The target was methionine–tRNA ligase.

Target sequence: MNMSEPVSFKDFKKLDFRVSTVKKVEQVPGSDKLYRMQVDIGDKTIQIVTGLIEYYEPEELQDKRIIVCTNLAPAKIFGQLSEGMLLAAETPEGDLALLTTDKDIKNGAKIT

Starting nanobody, numbered sequentially along the chain: EVQLVESGGGVVQPGGSLRLSCAASGFTFSRYAMYWYRQAAGIERELIAYILPRGSTDYVDSVKGRFTISRDNSENTMYLQMNSLRAEDTGLYYCARSSMPFGSFFYGGNGIDHWGQGTLVTVSS

Backbone model:
């Protein structure tokens, strides 16, 4: 079983990652674990549904700079459209940290 | 090689109960979030409940308090106990696996990469 195959640079470049800003955070109606977030990806705002309630309070997320993959096919989660995927690091022990930029940089900047 | 097999569906009167099972093989079951979806006629599959590797759960409002998802990692099996069944619960019930091994939550783009074939639940008087 190939657990890790090389990926061509051409394939890697297909992914569209952007520096993005969390503009609004709400709990998904009827969910104990999901937020729906309005996220500014530079040229527009998209909705992302995410299971971060156990890891981040809404005020920690408000205005937070995050990294988003913007060109995944949308998903529908508990009746909510999710239009992108945020990036995080996760350990086997269950720790989670969202990715952000080291320095201040223009919102919407492309990740390379 | 990944297989998900649902069982336990059937015909039941309103107010009745059923217990669905999802037998999993071909992967390290204990490391994956697992999901129950249902599909009523003419409607897209809808997520109704999920259970994380360590047992944390969530449910859509329409089933909260009536349905209970659980897992037995030693038997590689997920369950859905359905109580107080209603006519609107009629549909095809699928178990599903996330594409991410430690999918303890949705990152907004979590895809389902494997589905069972479904088990039919019919609630009628």
């Amino acid at each position: 079983m190939n657990m890790s195959e090389p990926v061509s640079f051409k394939d890697f470049k297909k992914l569209d990652f952007r520096v993005s800003t969390v503009k609004k955070v709400e709990q998904v109606p009827g969910s104990d674990k999901l937020y729906r977030m309005q996220v500014d990806i530079g040229d527009k705002t998209i909705q992302i549904v995410t299971g971060l309630i156990e890891y981040y309070e809404p005020e920690e997320l408000q205005d937070k700079r995050i990294i988003v993959c913007t060109n995944l096919a949308p998903a529908k989660i508990f009746g909510q459209l999710s239009e992108g995927m945020l990036l995080a690091a996760e350990t086997p022990e269950g720790d989670l940290a969202l990715l952000t930029t080291d320095k201040d940089i223009k919102n919407g900047a492309k990740i390379t | 090689e990944v297989q998900l097999v649902e069982s336990g569906g059937g015909v039941v009167q309103p107010g009745g109960s059923l217990r669905l099972s999802c037998a999993a093989s071909g992967f390290t079951f204990s490391r994956y979030a697992m999901y129950w979806y249902r599909q009523a006629a003419g409607i897209e599959r809808e997520l109704i409940a999920y259970i994380l590797p360590r047992g944390s759960t969530d449910y859509v409002d329409s089933v909260k308090g009536r349905f209970t998802i659980s897992r037995d990692n030693s038997e590689n099996t997920m369950y859905l106990q359905m109580n107080s069944l209603r006519a609107e619960d009629t549909g095809l019930y699928y178990c599903a696996r996330s594409s991410m091994p430690f999918g303890s939550f949705f990152y907004g783009g979590n895809g389902i990469d494997h589905w069972g074939q479904g088990t039919l639940v019919t609630v009628s008087s």

Every structure and binding effect described here was computed rather than measured.

Engineered into the starting nanobody, Arg31Asp and Met100Leu tightened predicted binding. Position 31, in CDR1, had no stable target contact before or after, while position 100, in CDR3, lost a marginal touch on the target's Met85. Nearby, the binder's Phe102 gained packing against target Pro92, suggesting an indirect effect on the loop. This variant became the current lead.

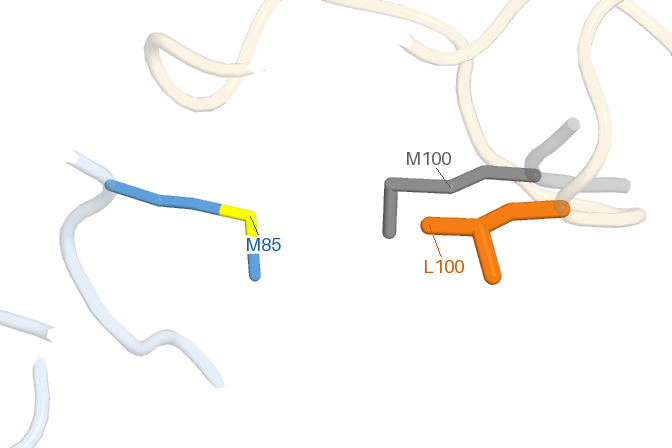
Met100Leu beside target Met85, with the old side chain in gray, the new one in orange and the target in blue. These views use one predicted model apiece and draw its polar contacts as dashes; a bond that most other predictions lack is treated as absent in the text.

For predicted binding, the CDR3 changes Pro101Ile, Phe106Asn and Tyr107Val were together beneficial. The pose shifted, and binder positions 106 to 108 gave up their hydrogen bonds to the target. Ile101 now met target Met1, Val107 met Leu34, and Asn106 and Leu100 lay against Met85. The binder's Phe102 also reached target Thr91, and its Gly103 backbone hydrogen-bonded to Glu90. The loop seemingly found a better overall fit, and all three changes were kept.

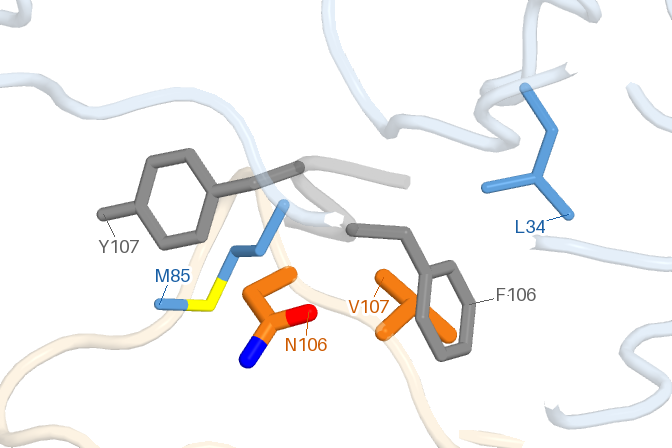
Tyr107Val and Phe106Asn near target Leu34 and Met85, with the old binder laid onto the new pose.

Taken alone, the Gly111Ala variant was predicted to bind about as tightly as the current lead. Neither residue at this CDR3 position held a target contact, so the added methyl group apparently had little to act on. The lead stayed as it was.

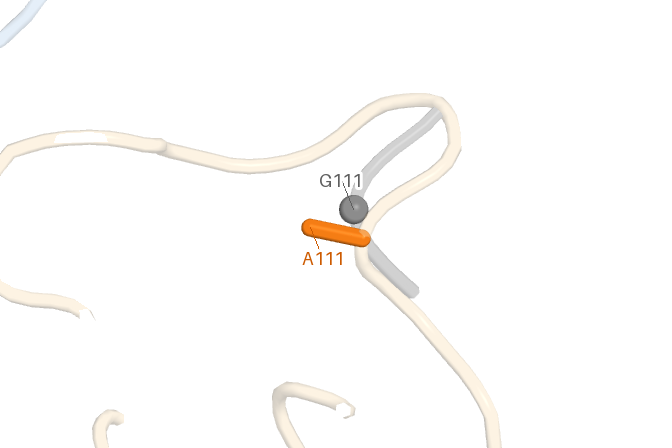
Gly111Ala, with no target residue close enough to draw.

Introduced into CDR3, Phe105Leu preserved modelled binding. Leucine kept the packing against the target's Leu86, Ala88 and Leu96 and the backbone hydrogen bond with Gly51, losing a bond to Thr50 but reaching Leu52. This nonpolar patch seemed to accept either an aromatic or an aliphatic side chain. Phenylalanine was retained.

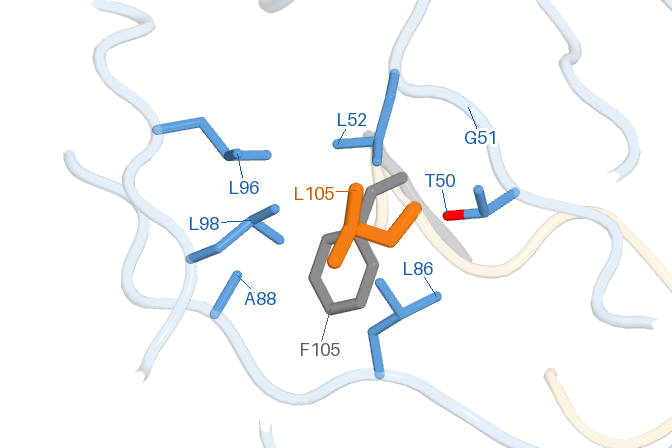
Phe105Leu among target Thr50, Gly51, Leu52, Leu86, Ala88, Leu96 and Leu98.

For computed affinity, Asn110Asp in CDR3 was detrimental. Asparagine had rested against the target's Leu72 and Ala75 and hydrogen-bonded to the Ala73 backbone, whereas aspartate only grazed Ala73. An amide can donate a hydrogen bond and a carboxylate cannot, which probably explained the loss. The change was dropped.

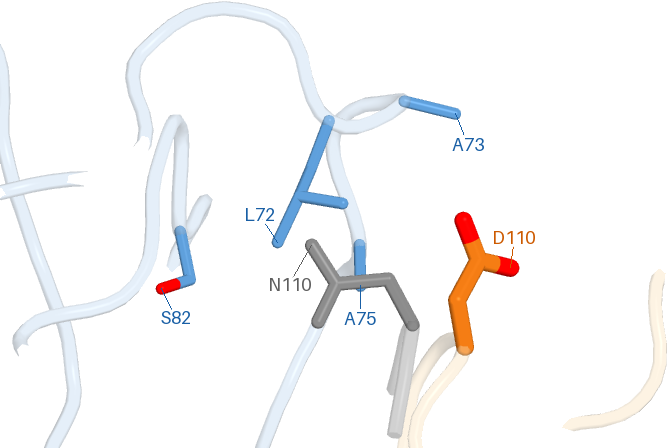
Asn110Asp near target Leu72, Ala73, Ala75 and Ser82.

On its own, the Ile101Val variant was expected to bind less tightly than the current lead. Shorter by one carbon, valine lost the target's Met1 and merely brushed Glu90, while its CDR3 neighbour Leu100 came away from target Met85. Isoleucine's extra bulk may have helped seat the loop, and it stayed.

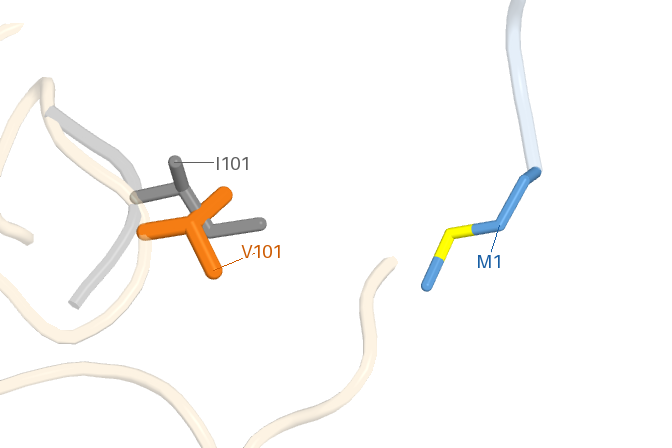
Ile101Val with target Met1.

Built into the current lead, Tyr32Val and Thr57Asp loosened predicted binding and were discarded. Position 32, in CDR1, had no lasting target contact, and position 57, in CDR2, kept its backbone hydrogen bond to target Lys33. The losses lay elsewhere, suggesting an indirect effect: the binder's Tyr50, Leu100 and Gly103 lost contacts with target Lys33, Met85 and Glu90, respectively.

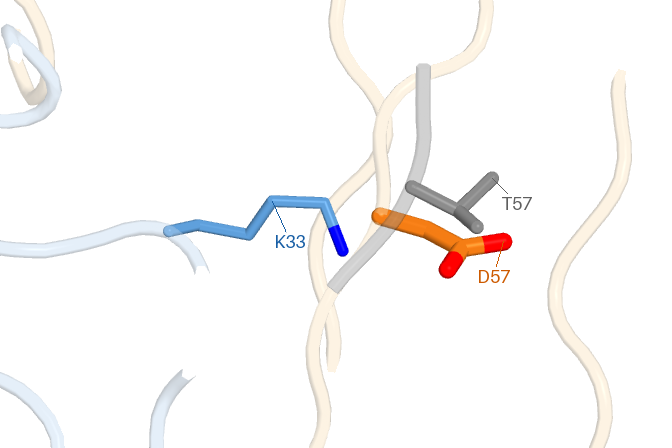
Thr57Asp beside target Lys33.

For modelled binding, Ser99Gly in CDR3 was beneficial. Neither residue engaged the target, so the contacts did not explain the gain. Glycine allows backbone angles that other residues disfavor, and it may have eased the loop into place. The change joined the current lead.

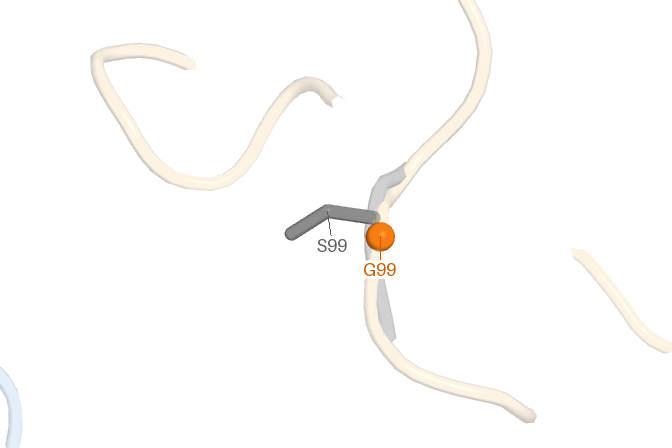
Ser99Gly, with no target residue near enough to show.

The variant combining Tyr59Met, Phe102Asn and Asn110Phe was predicted to bind less tightly than the current lead. Position 59, in CDR2, remained peripheral. In a shifted pose, Phe110 lay against the target's Val49, Ala75, Ile77 and Ser82, but Asn102 lost the ring's packing across Glu90, Thr91 and Pro92. The binder's Ser104 also lost target Tyr55 and its hydrogen bonds to Glu90. The new nonpolar contacts apparently failed to repay these losses, and nothing was kept.

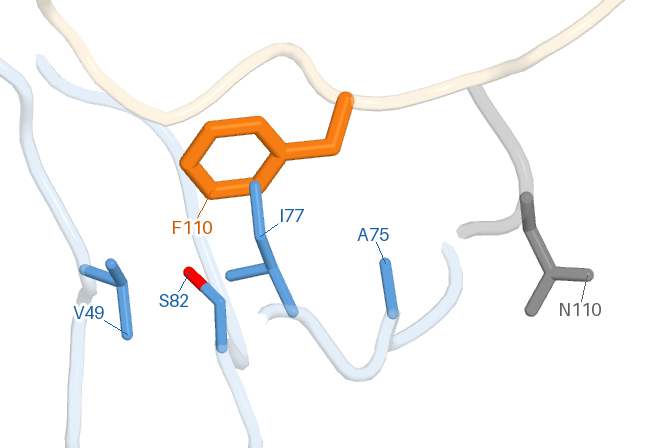
Asn110Phe near target Val49, Ala75, Ile77 and Ser82, with the old binder laid onto the new pose.

Placed in CDR2, Tyr59Ile preserved computed binding. Both side chains only skimmed the target's Gly30 and Phe78, consistent with an edge position that contributed little. The current lead was unchanged.

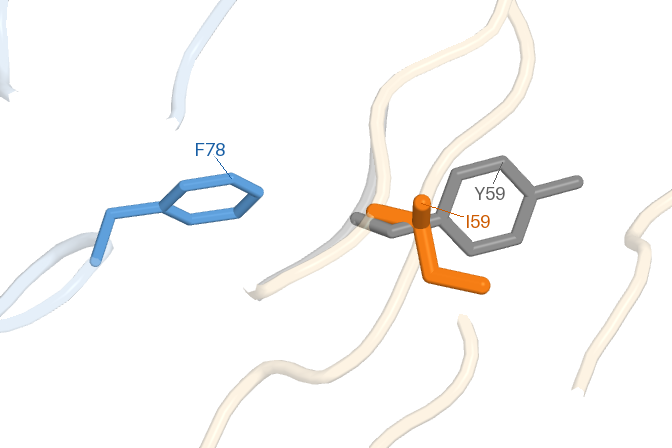
Tyr59Ile beside target Phe78.

For predicted affinity, pairing Leu52Thr with Gly111Ala was beneficial. Position 52, in CDR2, had no stable target contact either way, and Ala111 just grazed target Met85. Elsewhere, the binder's Arg54 gained packing against target Gly94, its Asp58 a hydrogen bond to the Lys33 backbone, and its Lys64 a salt bridge with Asp32. Gly111Ala had been neutral in an earlier lead, hinting that Thr52 helped settle CDR2, but Leu52Thr was never tried alone. Both were carried forward.

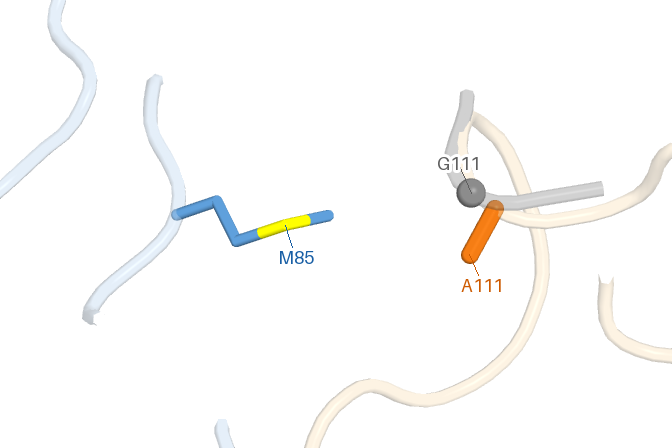
Gly111Ala beside target Met85.

Taken together, Asp31Glu, Asn106Phe and Gly109Glu gave a variant expected to bind less tightly than the current lead. Neither glutamate found a steady partner. Phe106 kept target Met85 and added Leu72, and the binder's Val107 reached target Ile77, so the contacts offered no clear reason for the decline. Losing a flexible CDR3 glycine was one possible cost. The variant was set aside.

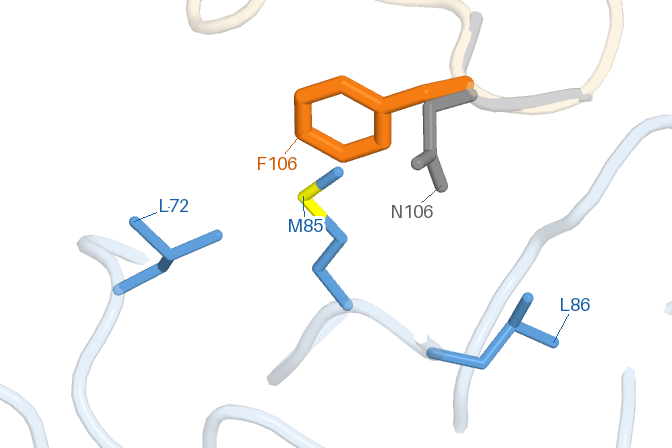
Asn106Phe near target Leu72, Met85 and Leu86.

Engineered into CDR2, Tyr50Trp and Ser56Trp greatly loosened predicted binding. Trp50 kept target Phe78, and both rings lay against Lys33, but the serine's hydrogen bond to target Glu54 gave way to simple packing. The binder's Asn110 also lost its bond to the target's Ala73 backbone. Two bulky rings may have crowded this largely polar area, and neither was kept.

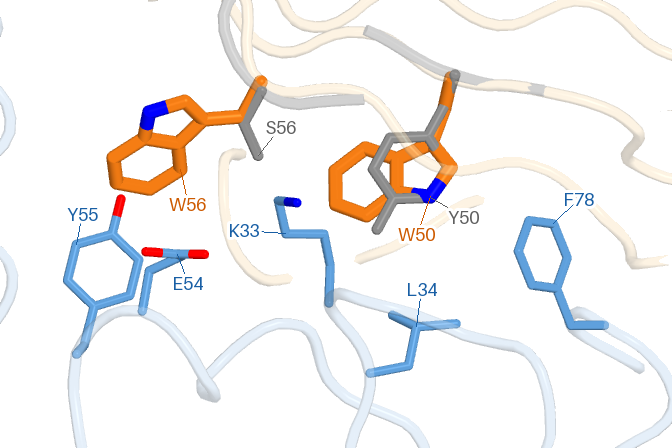
Tyr50Trp and Ser56Trp with target Lys33, Leu34, Glu54, Tyr55 and Phe78.

For modelled binding, the combination of Arg54Ser, Val107Asn and Ala111Gly was strongly detrimental. In CDR2, serine lost arginine's hydrogen bond to the target's Glu93 backbone and its packing along Glu93 and Gly94. In CDR3, polar Asn107 left target Leu34 and only brushed Thr50 and Ile77, while Gly111 no longer touched Met85. Lost reach and lost nonpolar contact could both have mattered. The current lead stood.

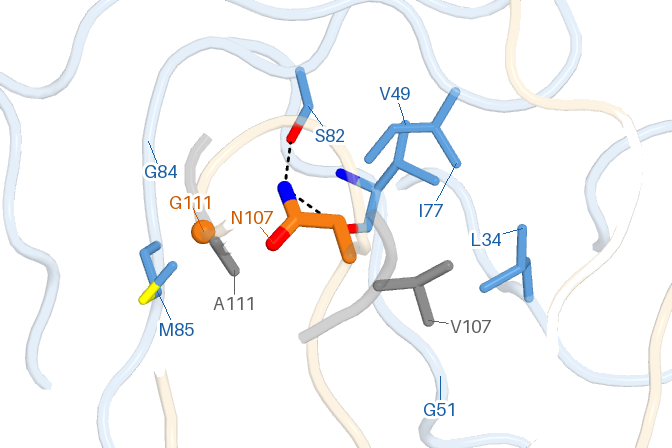
Val107Asn and Ala111Gly among target Leu34, Val49, Gly51, Ile77, Ser82, Gly84 and Met85.

The CDR3 variant carrying Phe102Trp, Phe105Leu and Asn106Tyr was predicted to bind less tightly than the current lead. Trp102 kept the same partners, Leu105 sat much as it had when neutral alone, and Tyr106 added target Leu72 and Ile77. However, the binder's Gly103 lost its hydrogen bond to target Glu90, and its Lys64 lost the salt bridge with Asp32. The larger rings may have gained packing at the expense of polar contacts. None was adopted.

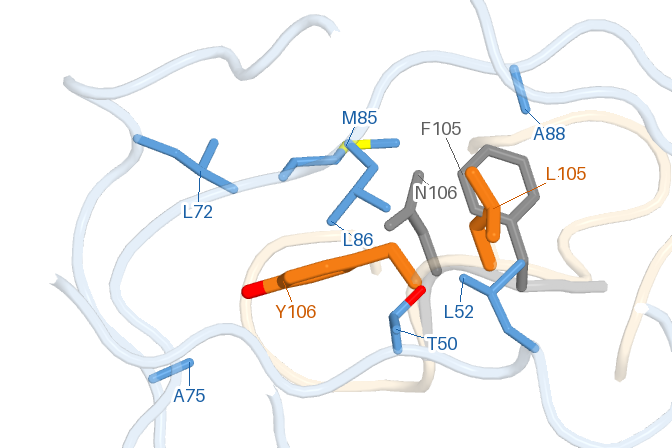
Phe105Leu and Asn106Tyr among target Thr50, Leu52, Leu72, Ala75, Met85, Leu86 and Ala88.

Introduced together, Thr57Trp, Asp58Thr and Leu100Trp sharply weakened computed binding. The tryptophans merely kept their predecessors' contacts. In CDR2, Asp58 had hydrogen-bonded to the target's Ser31 and to the backbone of Asp32 and Lys33, whereas threonine bonded only to Asp32. That network may have been worth more than relief from the like charge of target Asp32, although the added bulk could also have hurt. All three were dropped.

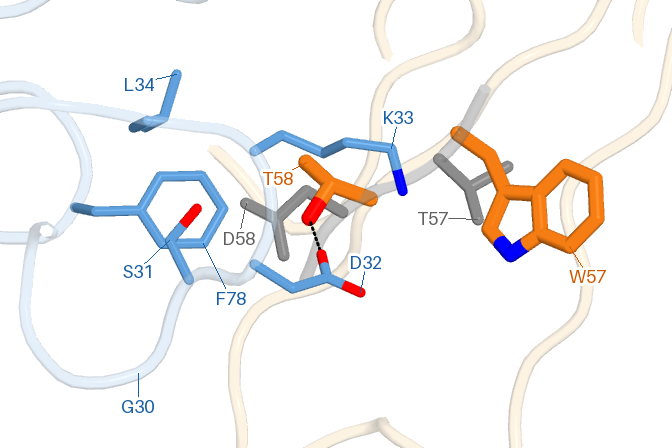
Asp58Thr and Thr57Trp with target Gly30, Ser31, Asp32, Lys33, Leu34 and Phe78.

For predicted binding, Phe102Lys with Phe105Tyr in CDR3 was highly detrimental. Lysine gave up the packing across the target's Glu90, Thr91 and Pro92, scarcely touching Glu90 despite its opposite charge. Tyr105 kept its backbone bonds but lost target Leu86, perhaps because a hydroxyl suited that nonpolar patch poorly. The binder's Arg54 and Asp58 also shed some contacts. Both phenylalanines stayed.

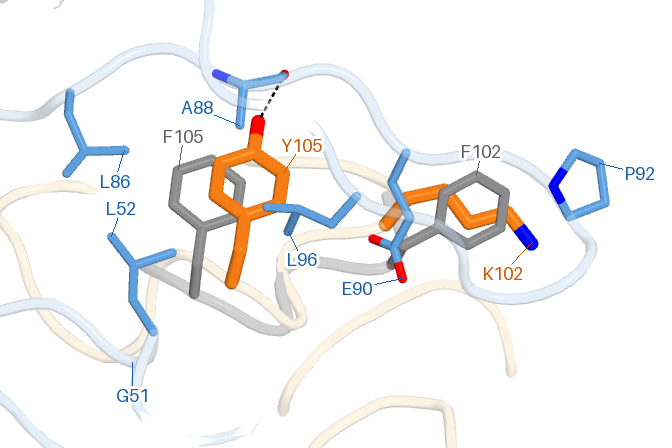
Phe105Tyr and Phe102Lys among target Gly51, Leu52, Leu86, Ala88, Glu90, Pro92 and Leu96.

As a pair, Tyr32Asn and Asn110Tyr gave a variant expected to bind less tightly than the current lead. Position 32 again had no steady target contact. Tyr110 lay against the target's Leu72, Ala75 and Met85 but lacked the hydrogen bond to Ala73. Farther off, the binder's Asp58 lost its bonds to the target backbone and its Lys64 lost the salt bridge. Extra packing again seemed a poor exchange, and the pair was not kept.

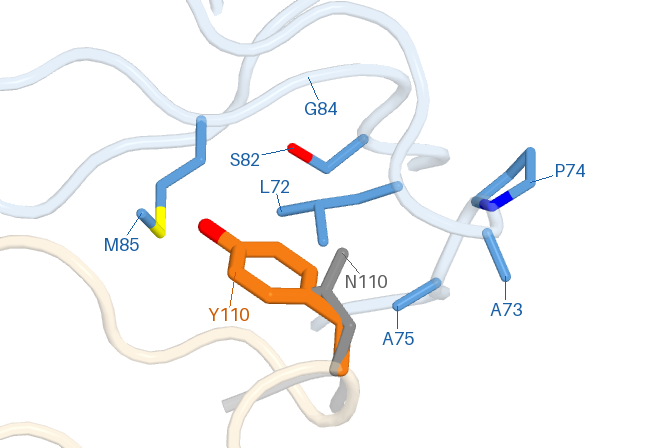
Asn110Tyr among target Leu72, Ala73, Pro74, Ala75, Ser82, Gly84 and Met85.

The best design overall carried Arg31Asp, Leu52Thr, Ser99Gly, Met100Leu, Pro101Ile, Phe106Asn, Tyr107Val and Gly111Ala. It was predicted to bind far better than the starting nanobody, with a confidently modelled interface.

Final sequence: EVQLVESGGGVVQPGGSLRLSCAASGFTFSDYAMYWYRQAAGIERELIAYITPRGSTDYVDSVKGRFTISRDNSENTMYLQMNSLRAEDTGLYYCARSGLIFGSFNVGGNAIDHWGQGTLVTVSS

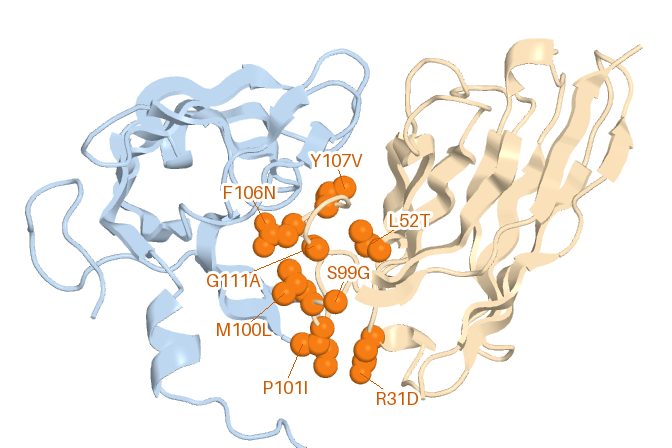
The final complex, with the target in pale blue, the binder in pale orange and the changed side chains as orange spheres.

The predictions favored a CDR3 with well-fitted nonpolar side chains: Phe102 across the target's Glu90 to Pro92, phenylalanine or leucine at 105 against target Leu86, Ala88 and Leu96, Val107 against target Leu34, and Leu100 against target Met85. The binder's Gly103 and Ser104 added hydrogen bonds to target Glu90. Single changes supported glycine over serine at 99, isoleucine over valine at 101, and asparagine over aspartate at 110, facing the target's Ala73 backbone.

Outside CDR3, the favored binder gathered Leu47, Tyr50 and Val60 around target Phe78. It also kept polar links from Arg54 to the target's Glu93 backbone, from Ser56 to Glu54, from Asp58 to the Ser31 to Lys33 loop, and from Lys64 to Asp32. The predictions disfavored variants that put a polar side chain at 102 or 107, put tyrosine at 105, replaced Arg54 or Asp58, or swapped the small polar residues at 56, 106 and 110 for large rings. Those warnings came from combined changes, so the blame on any one position remained an inference.